# Side-chain swaps in a minibinder against a bacterial HTH crp-type domain-containing protein

The target is a bacterial HTH crp-type domain-containing protein, and the sequence used here may represent one domain of it. Its binding site is an extended, mostly helical surface that mixes nonpolar, polar and charged side chains.

Target sequence: MLLDFSALMSQKTLTCPCRMQVTANLMQDMAQQLLFFNTKVRILAQKRLRDRLKIYLQTLTPDEKDCYSLPYTRTELADFLCVDRSALSRELCRMRDEGILDFSGAKIHLLNPKFLYGWN

Starting minibinder, 68 residues: MRETVERIKRESEKAETPEEILAMINAMQNAIAELRKEPSEELVMMLYPIFFAFLPREEKKVEEERHN

In silico complex, binder last:
């Protein structure tokens, strides 16, 4: 929803804490949306699903060394990565067979760290 | 900072490729980081309309490419 910034910023006194908080809230809002959109653009610029997964996993903080608990179901993750759920499942199975990662439910265990931190 | 915000305005209107869009996102993120360190209500009020025009427009472009 679009608000008139001039009217919003002029509705209070010259040193009103409300204006200071509105300014801080706007900066936080911009920062949050830009972070999310940056990740989304980086993912969608990749043609290979495996590369989209790499970027996504790089945004997560592991629970333990090389172990990640995903906040998404497989369906939600597939939607986020803009692929069919079946394509995601097949790719995860291929990566497991190749020794890159293992998975169980919402957990992913990175078996080959070069996948995330290697340059090839 | 005023020069940076004015550059962002000019360049954000031209961003077309994913690389150009990412460059604008990074420039806006850097500008916000600087404004958090040395706040300027004037510069935030200059930046936010630019961001507000940019983000929905680029989200729509990205959404359209995703469906192709």
């Amino acid at each position: 929803m679009l608000l008139d910034f001039s009217a919003l910023m002029s509705q209070k006194t010259l040193t009103c804490p409300c204006r200071m908080q509105v300014t801080a809230n706007l900066m936080q809002d911009m920062a949050q949306q830009l972070l999310f959109f940056n990740t989304k653009v980086r993912i969608l610029a990749q043609k290979r699903l495996r590369d989209r997964l790499k970027i996504y996993l790089q945004t997560l903080t592991p629970d333990e060394k090389d172990c990640y608990s995903l906040p998404y179901t497989r369906t939600e993750l597939a939607d986020f990565l803009c692929v069919d759920r079946s394509a995601l499942s097949r790719e995860l199975c291929r990566m497991r067979d190749e020794g890159i990662l293992d998975f169980s439910g919402a957990k992913i265990h990175l078996l080959n760290p070069k996948f995330l931190y290697g340059w090839n | 900072m005023r020069e940076t915000v004015e550059r962002i305005k000019r360049e954000s209107e031209k961003a077309e490729t994913p690389e150009e869009i990412l460059a604008m996102i990074n420039a806006m993120q850097n500008a916000i980081a600087e404004l958090r360190k040395e706040p300027s209500e004037e510069l935030v009020m200059m930046l936010y309309p630019i961001f507000f025009a940019f983000l929905p427009r680029e989200e729509k472009k990205v959404e359209e490419e995703r469906h192709n």

Binder helices 2 and 3 lie along this surface, whose middle includes target M30, L34, F37 and V41. Each mutant is made from the best design so far, called the reference, and compared with it. All structures and binding effects described here are computed, and none is measured.

## 1. E58->A

In the starting design, E58 on binder helix 3 rests against target F37. The predicted effect of E58->A is improved target engagement. Alanine keeps the contact, which suggests that a small, uncharged side chain suits the aromatic ring better than a carboxylate that needs to stay hydrated. This mutant becomes the reference.

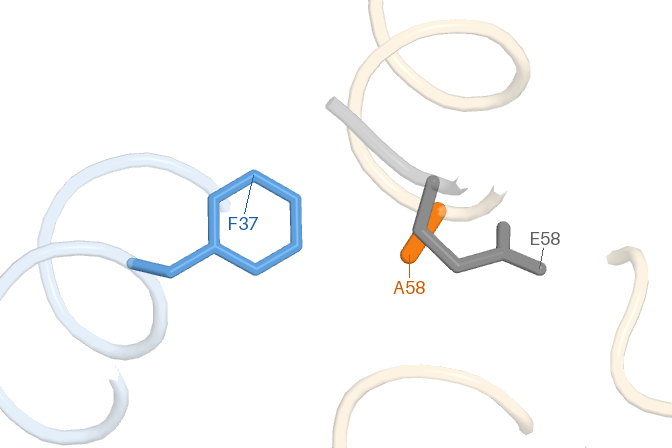
E58->A beside target F37, with the old side chain in gray, the new one in orange and target residues in blue. Here and below, any dashes link polar atoms that lie close in one sampled model; some don't hold up in repeat predictions, and the text doesn't count them.

## 2. F51->V/F52->Q/L55->I

On binder helix 3, F51 contacts target M30, Q33 and L34, and L55 meets target Q33 and F37, while F52 has no stable partner. Together, the swaps are expected to raise affinity for the target.

V51 retains target M30 and L34, Q52 grazes target D29, M30 and Q33, and I55 adds target L34. On helix 2, P18 gains target A45 and I21 settles against target F37 and V41, although a hydrogen bond to target N38 is lost. The more compact side chains may let the helices seat better, but no single swap can be credited. All three are carried forward.

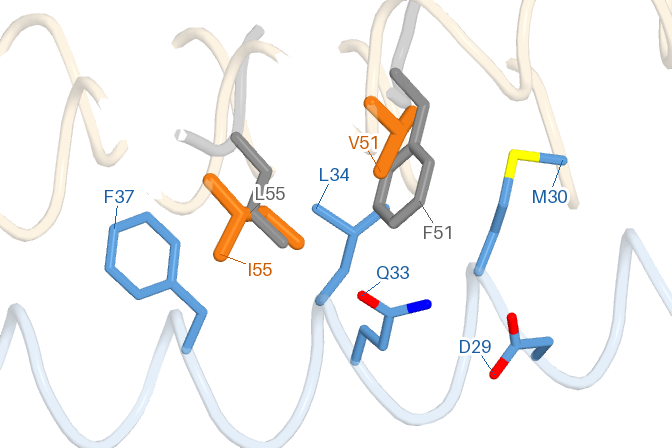
F51->V and L55->I with target D29, M30, Q33, L34 and F37.

## 3. I21->K/I25->L/Q52->F

On binder helix 2, I21 lies against target F37 and V41, and I25 against target L34, F37 and N38. Binder Q52 only skims target D29, M30 and Q33. According to the structural model, this combination greatly decreases binding.

K21 makes no lasting contact and L25 gives up target L34, although F52 sits more firmly on its neighbors. Weaker nonpolar packing along helix 2, including a charge in place of a hydrophobic side chain, is the likely cause. The reference is unchanged.

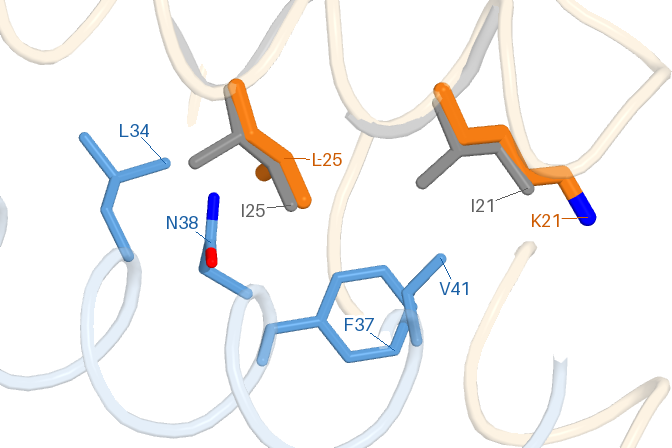
I25->L and I21->K with target L34, F37, N38 and V41.

## 4. L35->V/A58->W

Binder L35 on helix 2 brushes target M27, and binder A58 faces target F37. Modelled target engagement with these swaps is reduced relative to the reference.

V35 closes on target M27, and W58 spans target F37 and V41. However, binder P18, I21 and I55 lose target A45, F37 and L34, respectively. The bulky indole may make its contacts by displacing others, though its effect is not isolated. Neither swap is kept.

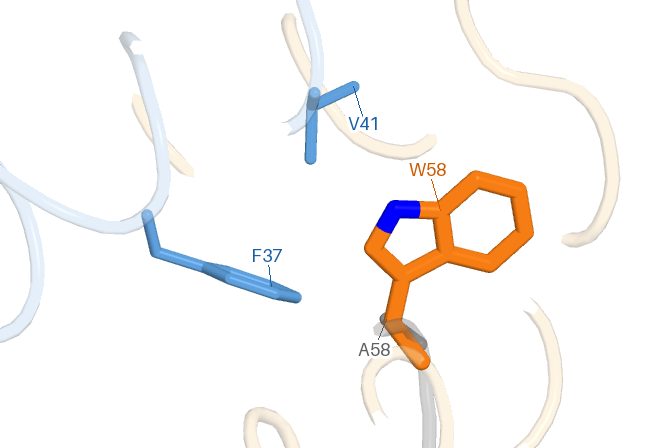
A58->W with target F37 and V41.

## 5. I21->W/L47->F

Binder I21 contacts target F37 and V41, and L47 on helix 3 contacts target M30. These aromatic swaps in the binder are expected to lower affinity.

W21 keeps only target V41, while F47 stays on target M30. Farther along helix 3, E63 loses its salt bridge to target K40, and R66 its hydrogen bond to the backbone of target L44. The larger rings reach no new partners and may shift the binder. The reference stands.

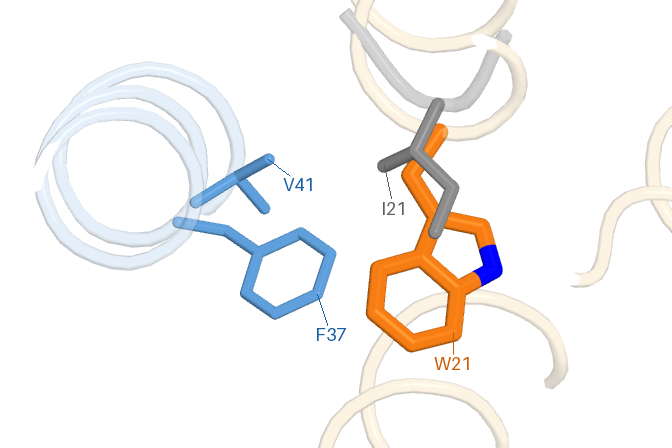
I21->W with target F37 and V41.

## 6. L35->F/V44->N

Binder L35 lightly touches target M27, while V44 on helix 3 sits among target T23, L26 and M27. In the structural model, the pair sharply decreases binding.

F35 rests on target M27, but N44 retains only target T23, and distant contacts with target N38, K40 and A45 lapse. A polar amide is probably a poor match for the leucine and methionine that valine covers, although F35 may also contribute. The mutant is set aside.

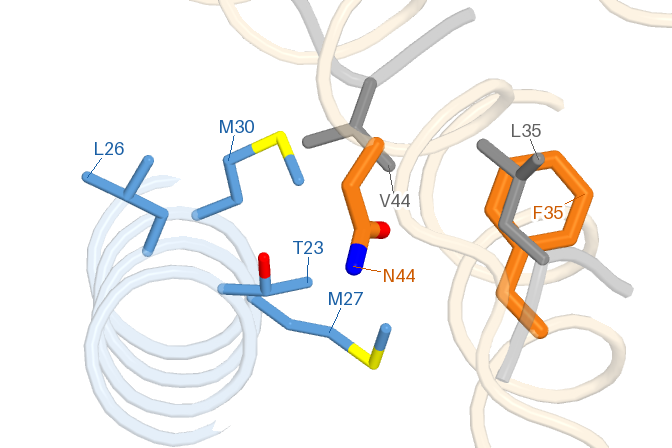
V44->N and L35->F with target T23, L26, M27 and M30.

## 7. Q29->L/R36->M/V62->A

On binder helix 2, Q29 contacts target L34 and R36 hydrogen-bonds to target Q28. On helix 3, V62 meets target V41 and L44. Predicted target engagement after these swaps is comparable to that of the reference.

L29 spreads across target A31, L34 and L35, M36 trades the hydrogen bond for contact with target M27, and A62 scarcely reaches target L44. Added nonpolar packing on helix 2 may offset the losses. The reference is retained.

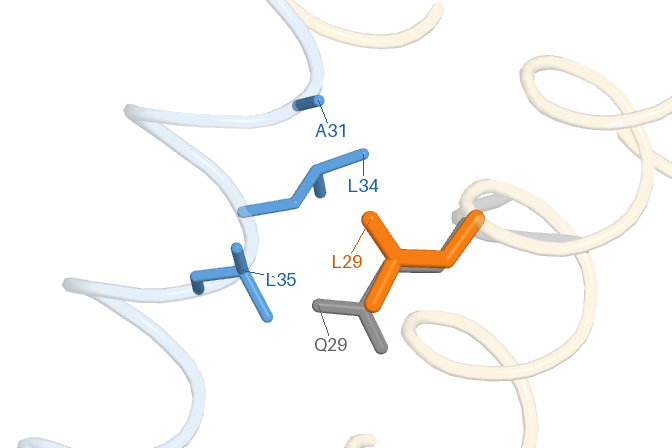
Q29->L with target A31, L34 and L35.

## 8. L22->P/V44->S

Binder L22 on helix 2 lies against target N38, V41 and R42, and binder V44 against target T23, L26 and M27. The two swaps are expected to lower affinity for the target.

P22 only grazes target V41, S44 keeps just target M27, and binder P18, I21 and I25 each lose some packing. Proline lacks the backbone NH that a helix needs and may distort helix 2, while serine offers little nonpolar surface. Either could explain the result, and neither is kept.

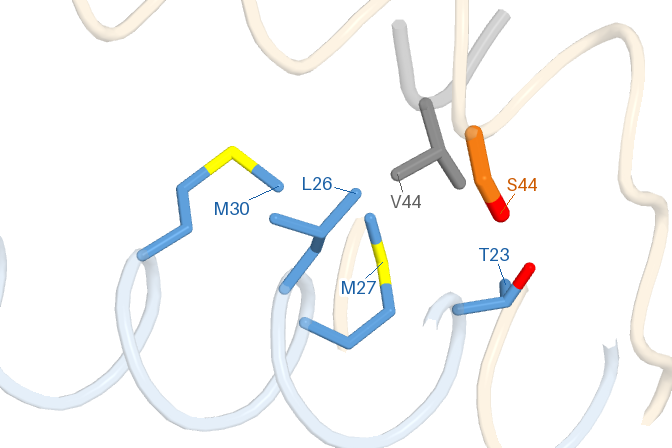
V44->S with target T23, L26, M27 and M30.

## 9. A58->S/R66->A

Binder A58 touches target F37. Near the end of helix 3, R66 hydrogen-bonds to the backbone of target L44 and lies against both that residue and the like-charged target R52. According to the structural model, these swaps increase binding.

S58 stays on target F37, which binder F54 now also reaches. A66 contacts target L44 and C82, and its backbone hydrogen-bonds to target R52. Relief of repulsion between the arginines is a plausible reason, though serine's share is unknown. Both swaps enter the reference.

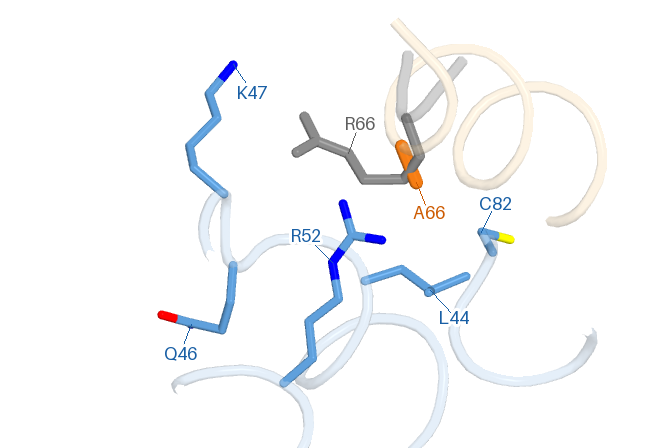
R66->A with target L44, Q46, K47, R52 and C82.

## 10. E59->F

Binder E59 on helix 3 lies along target F37 and K40 and forms a salt bridge with the lysine. The computed effect of E59->F is reduced target engagement.

Phenylalanine touches the same residues but cannot pair with the charge. Binder E63 also loses its salt bridge to target K40 and its contact with target C82. Nonpolar contact apparently does not replace charge pairing here, and E59 stays.

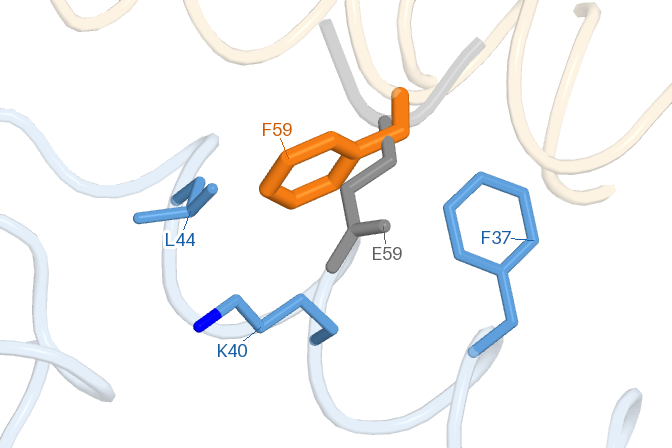
E59->F with target F37, K40 and L44.

## 11. E63->F/H67->L

Toward the end of binder helix 3, E63 forms a salt bridge with target K40, and both E63 and H67 touch the target loop residue C82. These swaps in the binder are expected to lower affinity.

F63 keeps only target C82, and L67 has no persistent contact. Binder E59 also loses its packing against target K40, and binder A66 against target C82. Weaker pairing with the lysine and a looser helix end probably contribute. The reference is unchanged.

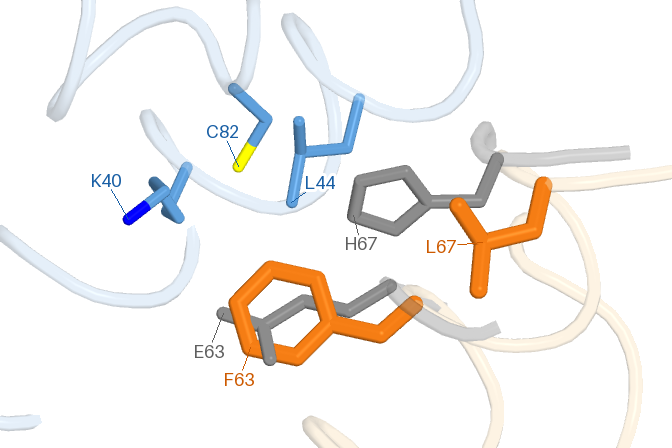
E63->F and H67->L with target K40, L44 and C82, with the old binder superimposed on the new pose.

## 12. V44->R/I55->V/E59->R

Along binder helix 3, V44 contacts target T23, L26 and M27, I55 contacts target Q33, L34 and F37, and E59 pairs with target K40. The structural model indicates a large decrease in binding.

The mutant cannot be placed reliably on the target, so its contacts are unknown. Judging from the reference, R44 would crowd a largely nonpolar patch and R59 would bring a positive charge next to target K40. None of the swaps is kept.

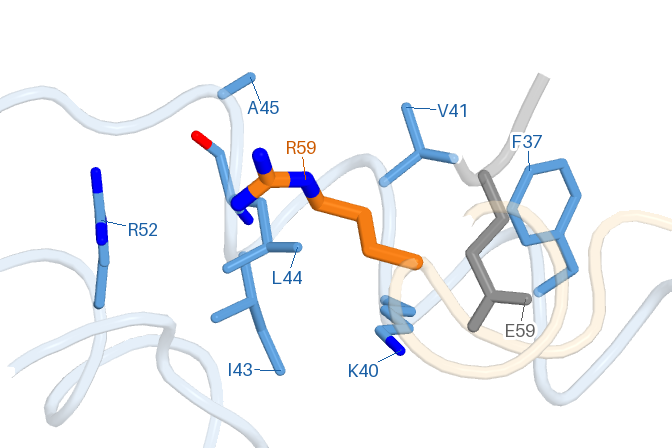
E59->R superimposed on the earlier design's pose, with target F37, K40, V41, L44 and nearby residues.

## 13. I25->R/E59->Y

Binder I25 sits against target L34, F37 and N38, while binder E59 touches target F37 and pairs with target K40. Predicted target engagement is greatly reduced relative to the reference.

No dependable arrangement of the complex emerges, so any explanation is tentative. Arginine would put a long, charged side chain in the hydrophobic center, and tyrosine would remove a salt bridge. The reference stands.

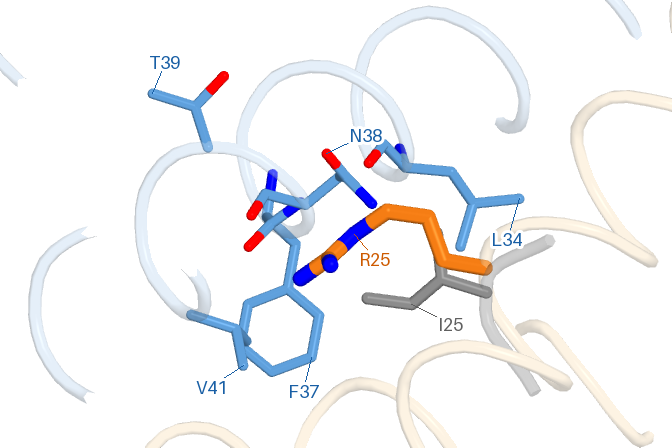
I25->R superimposed on the earlier design's pose, with target L34, F37, N38, T39 and V41.

## 14. A66->V

Binder A66 contacts target L44 and C82 and makes a backbone hydrogen bond to target R52. A66->V is expected to lower affinity for the target.

Valine touches target L44 and R52 but loses that hydrogen bond and the contact with target C82. A new hydrogen bond from binder Q52 to target Q33 does not appear to compensate. The branched side chain may keep the helix end from fitting as closely, and alanine is retained.

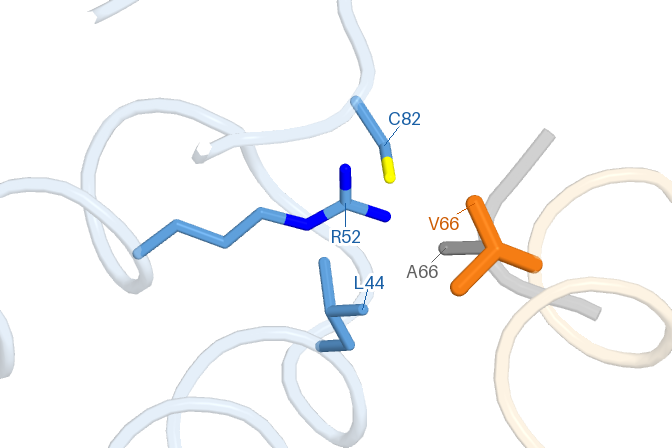
A66->V with target L44, R52 and C82.

## 15. I25->V/S58->V

Binder I25 and S58 both touch target F37, and I25 also meets target L34 and N38. According to the structural model, valine at both positions decreases binding.

Each valine keeps its predecessor's partners, so the local contacts do not explain the result. Elsewhere, binder P18 loses target A45 and binder F54 loses target F37, which may reflect a small shift in seating. Neither swap is carried forward.

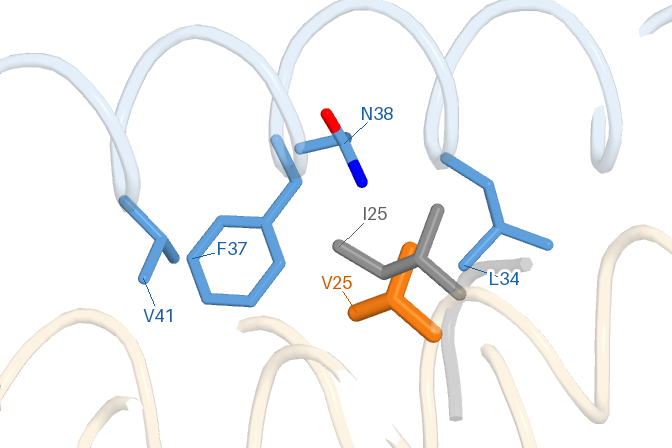
I25->V with target L34, F37, N38 and V41.

## 16. I21->L

Binder I21 rests on target F37 and V41. With I21->L, computed target engagement is comparable to that of the reference.

Leucine only brushes target V41, and binder V62 loses that residue, while binder Q52 gains a hydrogen bond to target Q33. The position seems to tolerate an aliphatic side chain of similar size, even with lighter contact. The reference keeps I21.

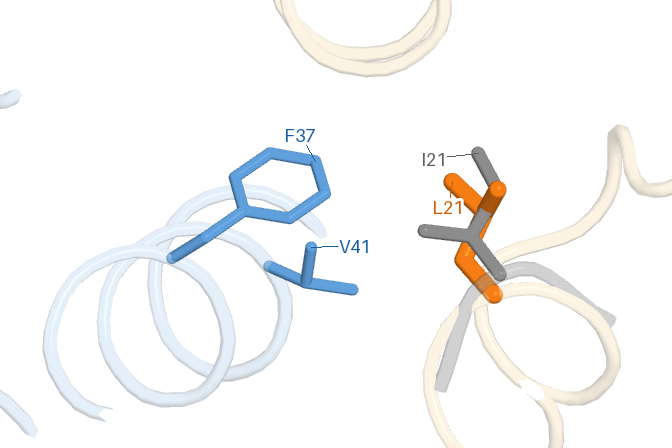
I21->L with target F37 and V41.

## 17. Y48->R/F54->M/H67->I

On binder helix 3, Y48 lies across target L26, D29 and M30 and hydrogen-bonds to the aspartate. Binder F54 and H67 touch target F37 and C82, respectively. These swaps are expected to lower affinity substantially.

R48 retains target L26 and M30 but, despite its opposite charge, does not engage target D29. M54 merely skims target L34, and I67 has no stable partner. The cost probably reflects losses spread along the helix and cannot be assigned to one swap. The mutant is set aside.

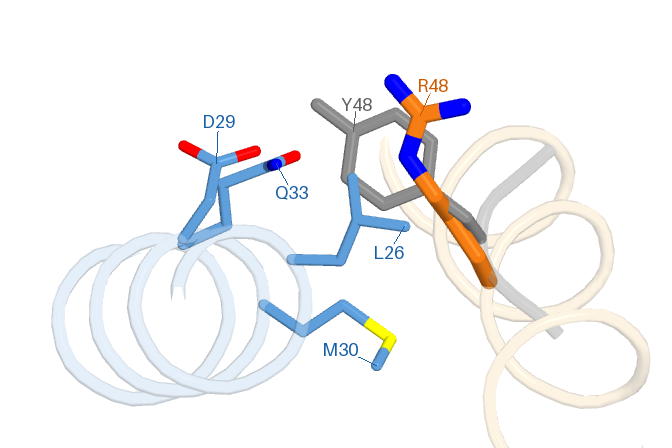
Y48->R with target L26, D29, M30 and Q33.

## 18. M45->E/E65->Q

On binder helix 3, M45 makes glancing contact with target M9 and L26, and E65 makes no consistent contact. According to the structural model, the swaps leave binding essentially unaffected.

E45 still grazes target M9, and Q65 remains without a partner. Both positions appear peripheral enough to accept a change of charge. The reference is retained.

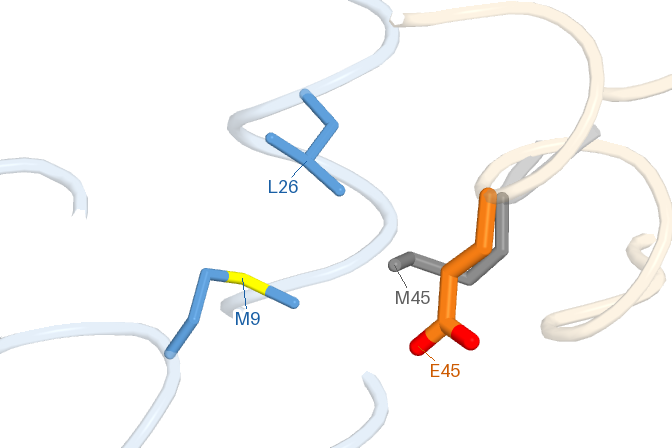
M45->E with target M9 and L26.

## Best design and the target's preferences

The best design overall is mutant 9, which differs from the start by F51->V/F52->Q/L55->I/E58->S/R66->A and is predicted to bind far more strongly.

Final sequence: MRETVERIKRESEKAETPEEILAMINAMQNAIAELRKEPSEELVMMLYPIVQAFIPRSEKKVEEEAHN

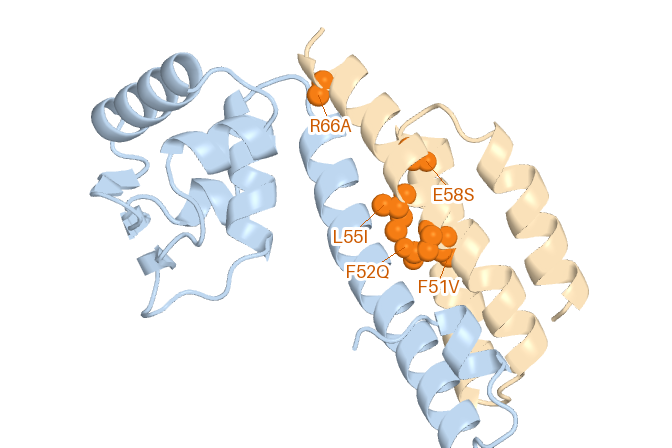
The whole final complex, with the target in pale blue, the binder in pale orange and side chains that differ from the start as orange spheres.

The predictions favor a continuous nonpolar face over target M30, L34, F37 and V41. Binder helix 2 supplies the aliphatic I21, L22, I25 and I32, and helix 3 supplies L47, V51, F54, I55 and V62. Leucine is tolerated at binder position 21, and position 58 does best with a small, uncharged residue beside target F37.

At one end of this face, the favored design has a compact hydrophobic residue at binder position 44 and a tyrosine at 48 that hydrogen-bonds to target D29. At the other, it has glutamates at 59 and 63 paired with target K40, alanine at 66 near target R52, and histidine at 67 against target C82.

Single swaps argue against phenylalanine at binder position 59, valine at 66 and glutamate at 58. With less certainty, because the swaps come in groups, the predictions also disfavor positive charge at 21, 25, 48, 59 or 66, polar or charged residues at 44, tryptophan at 21 or 58, loss of the acid at 63, and proline at 22.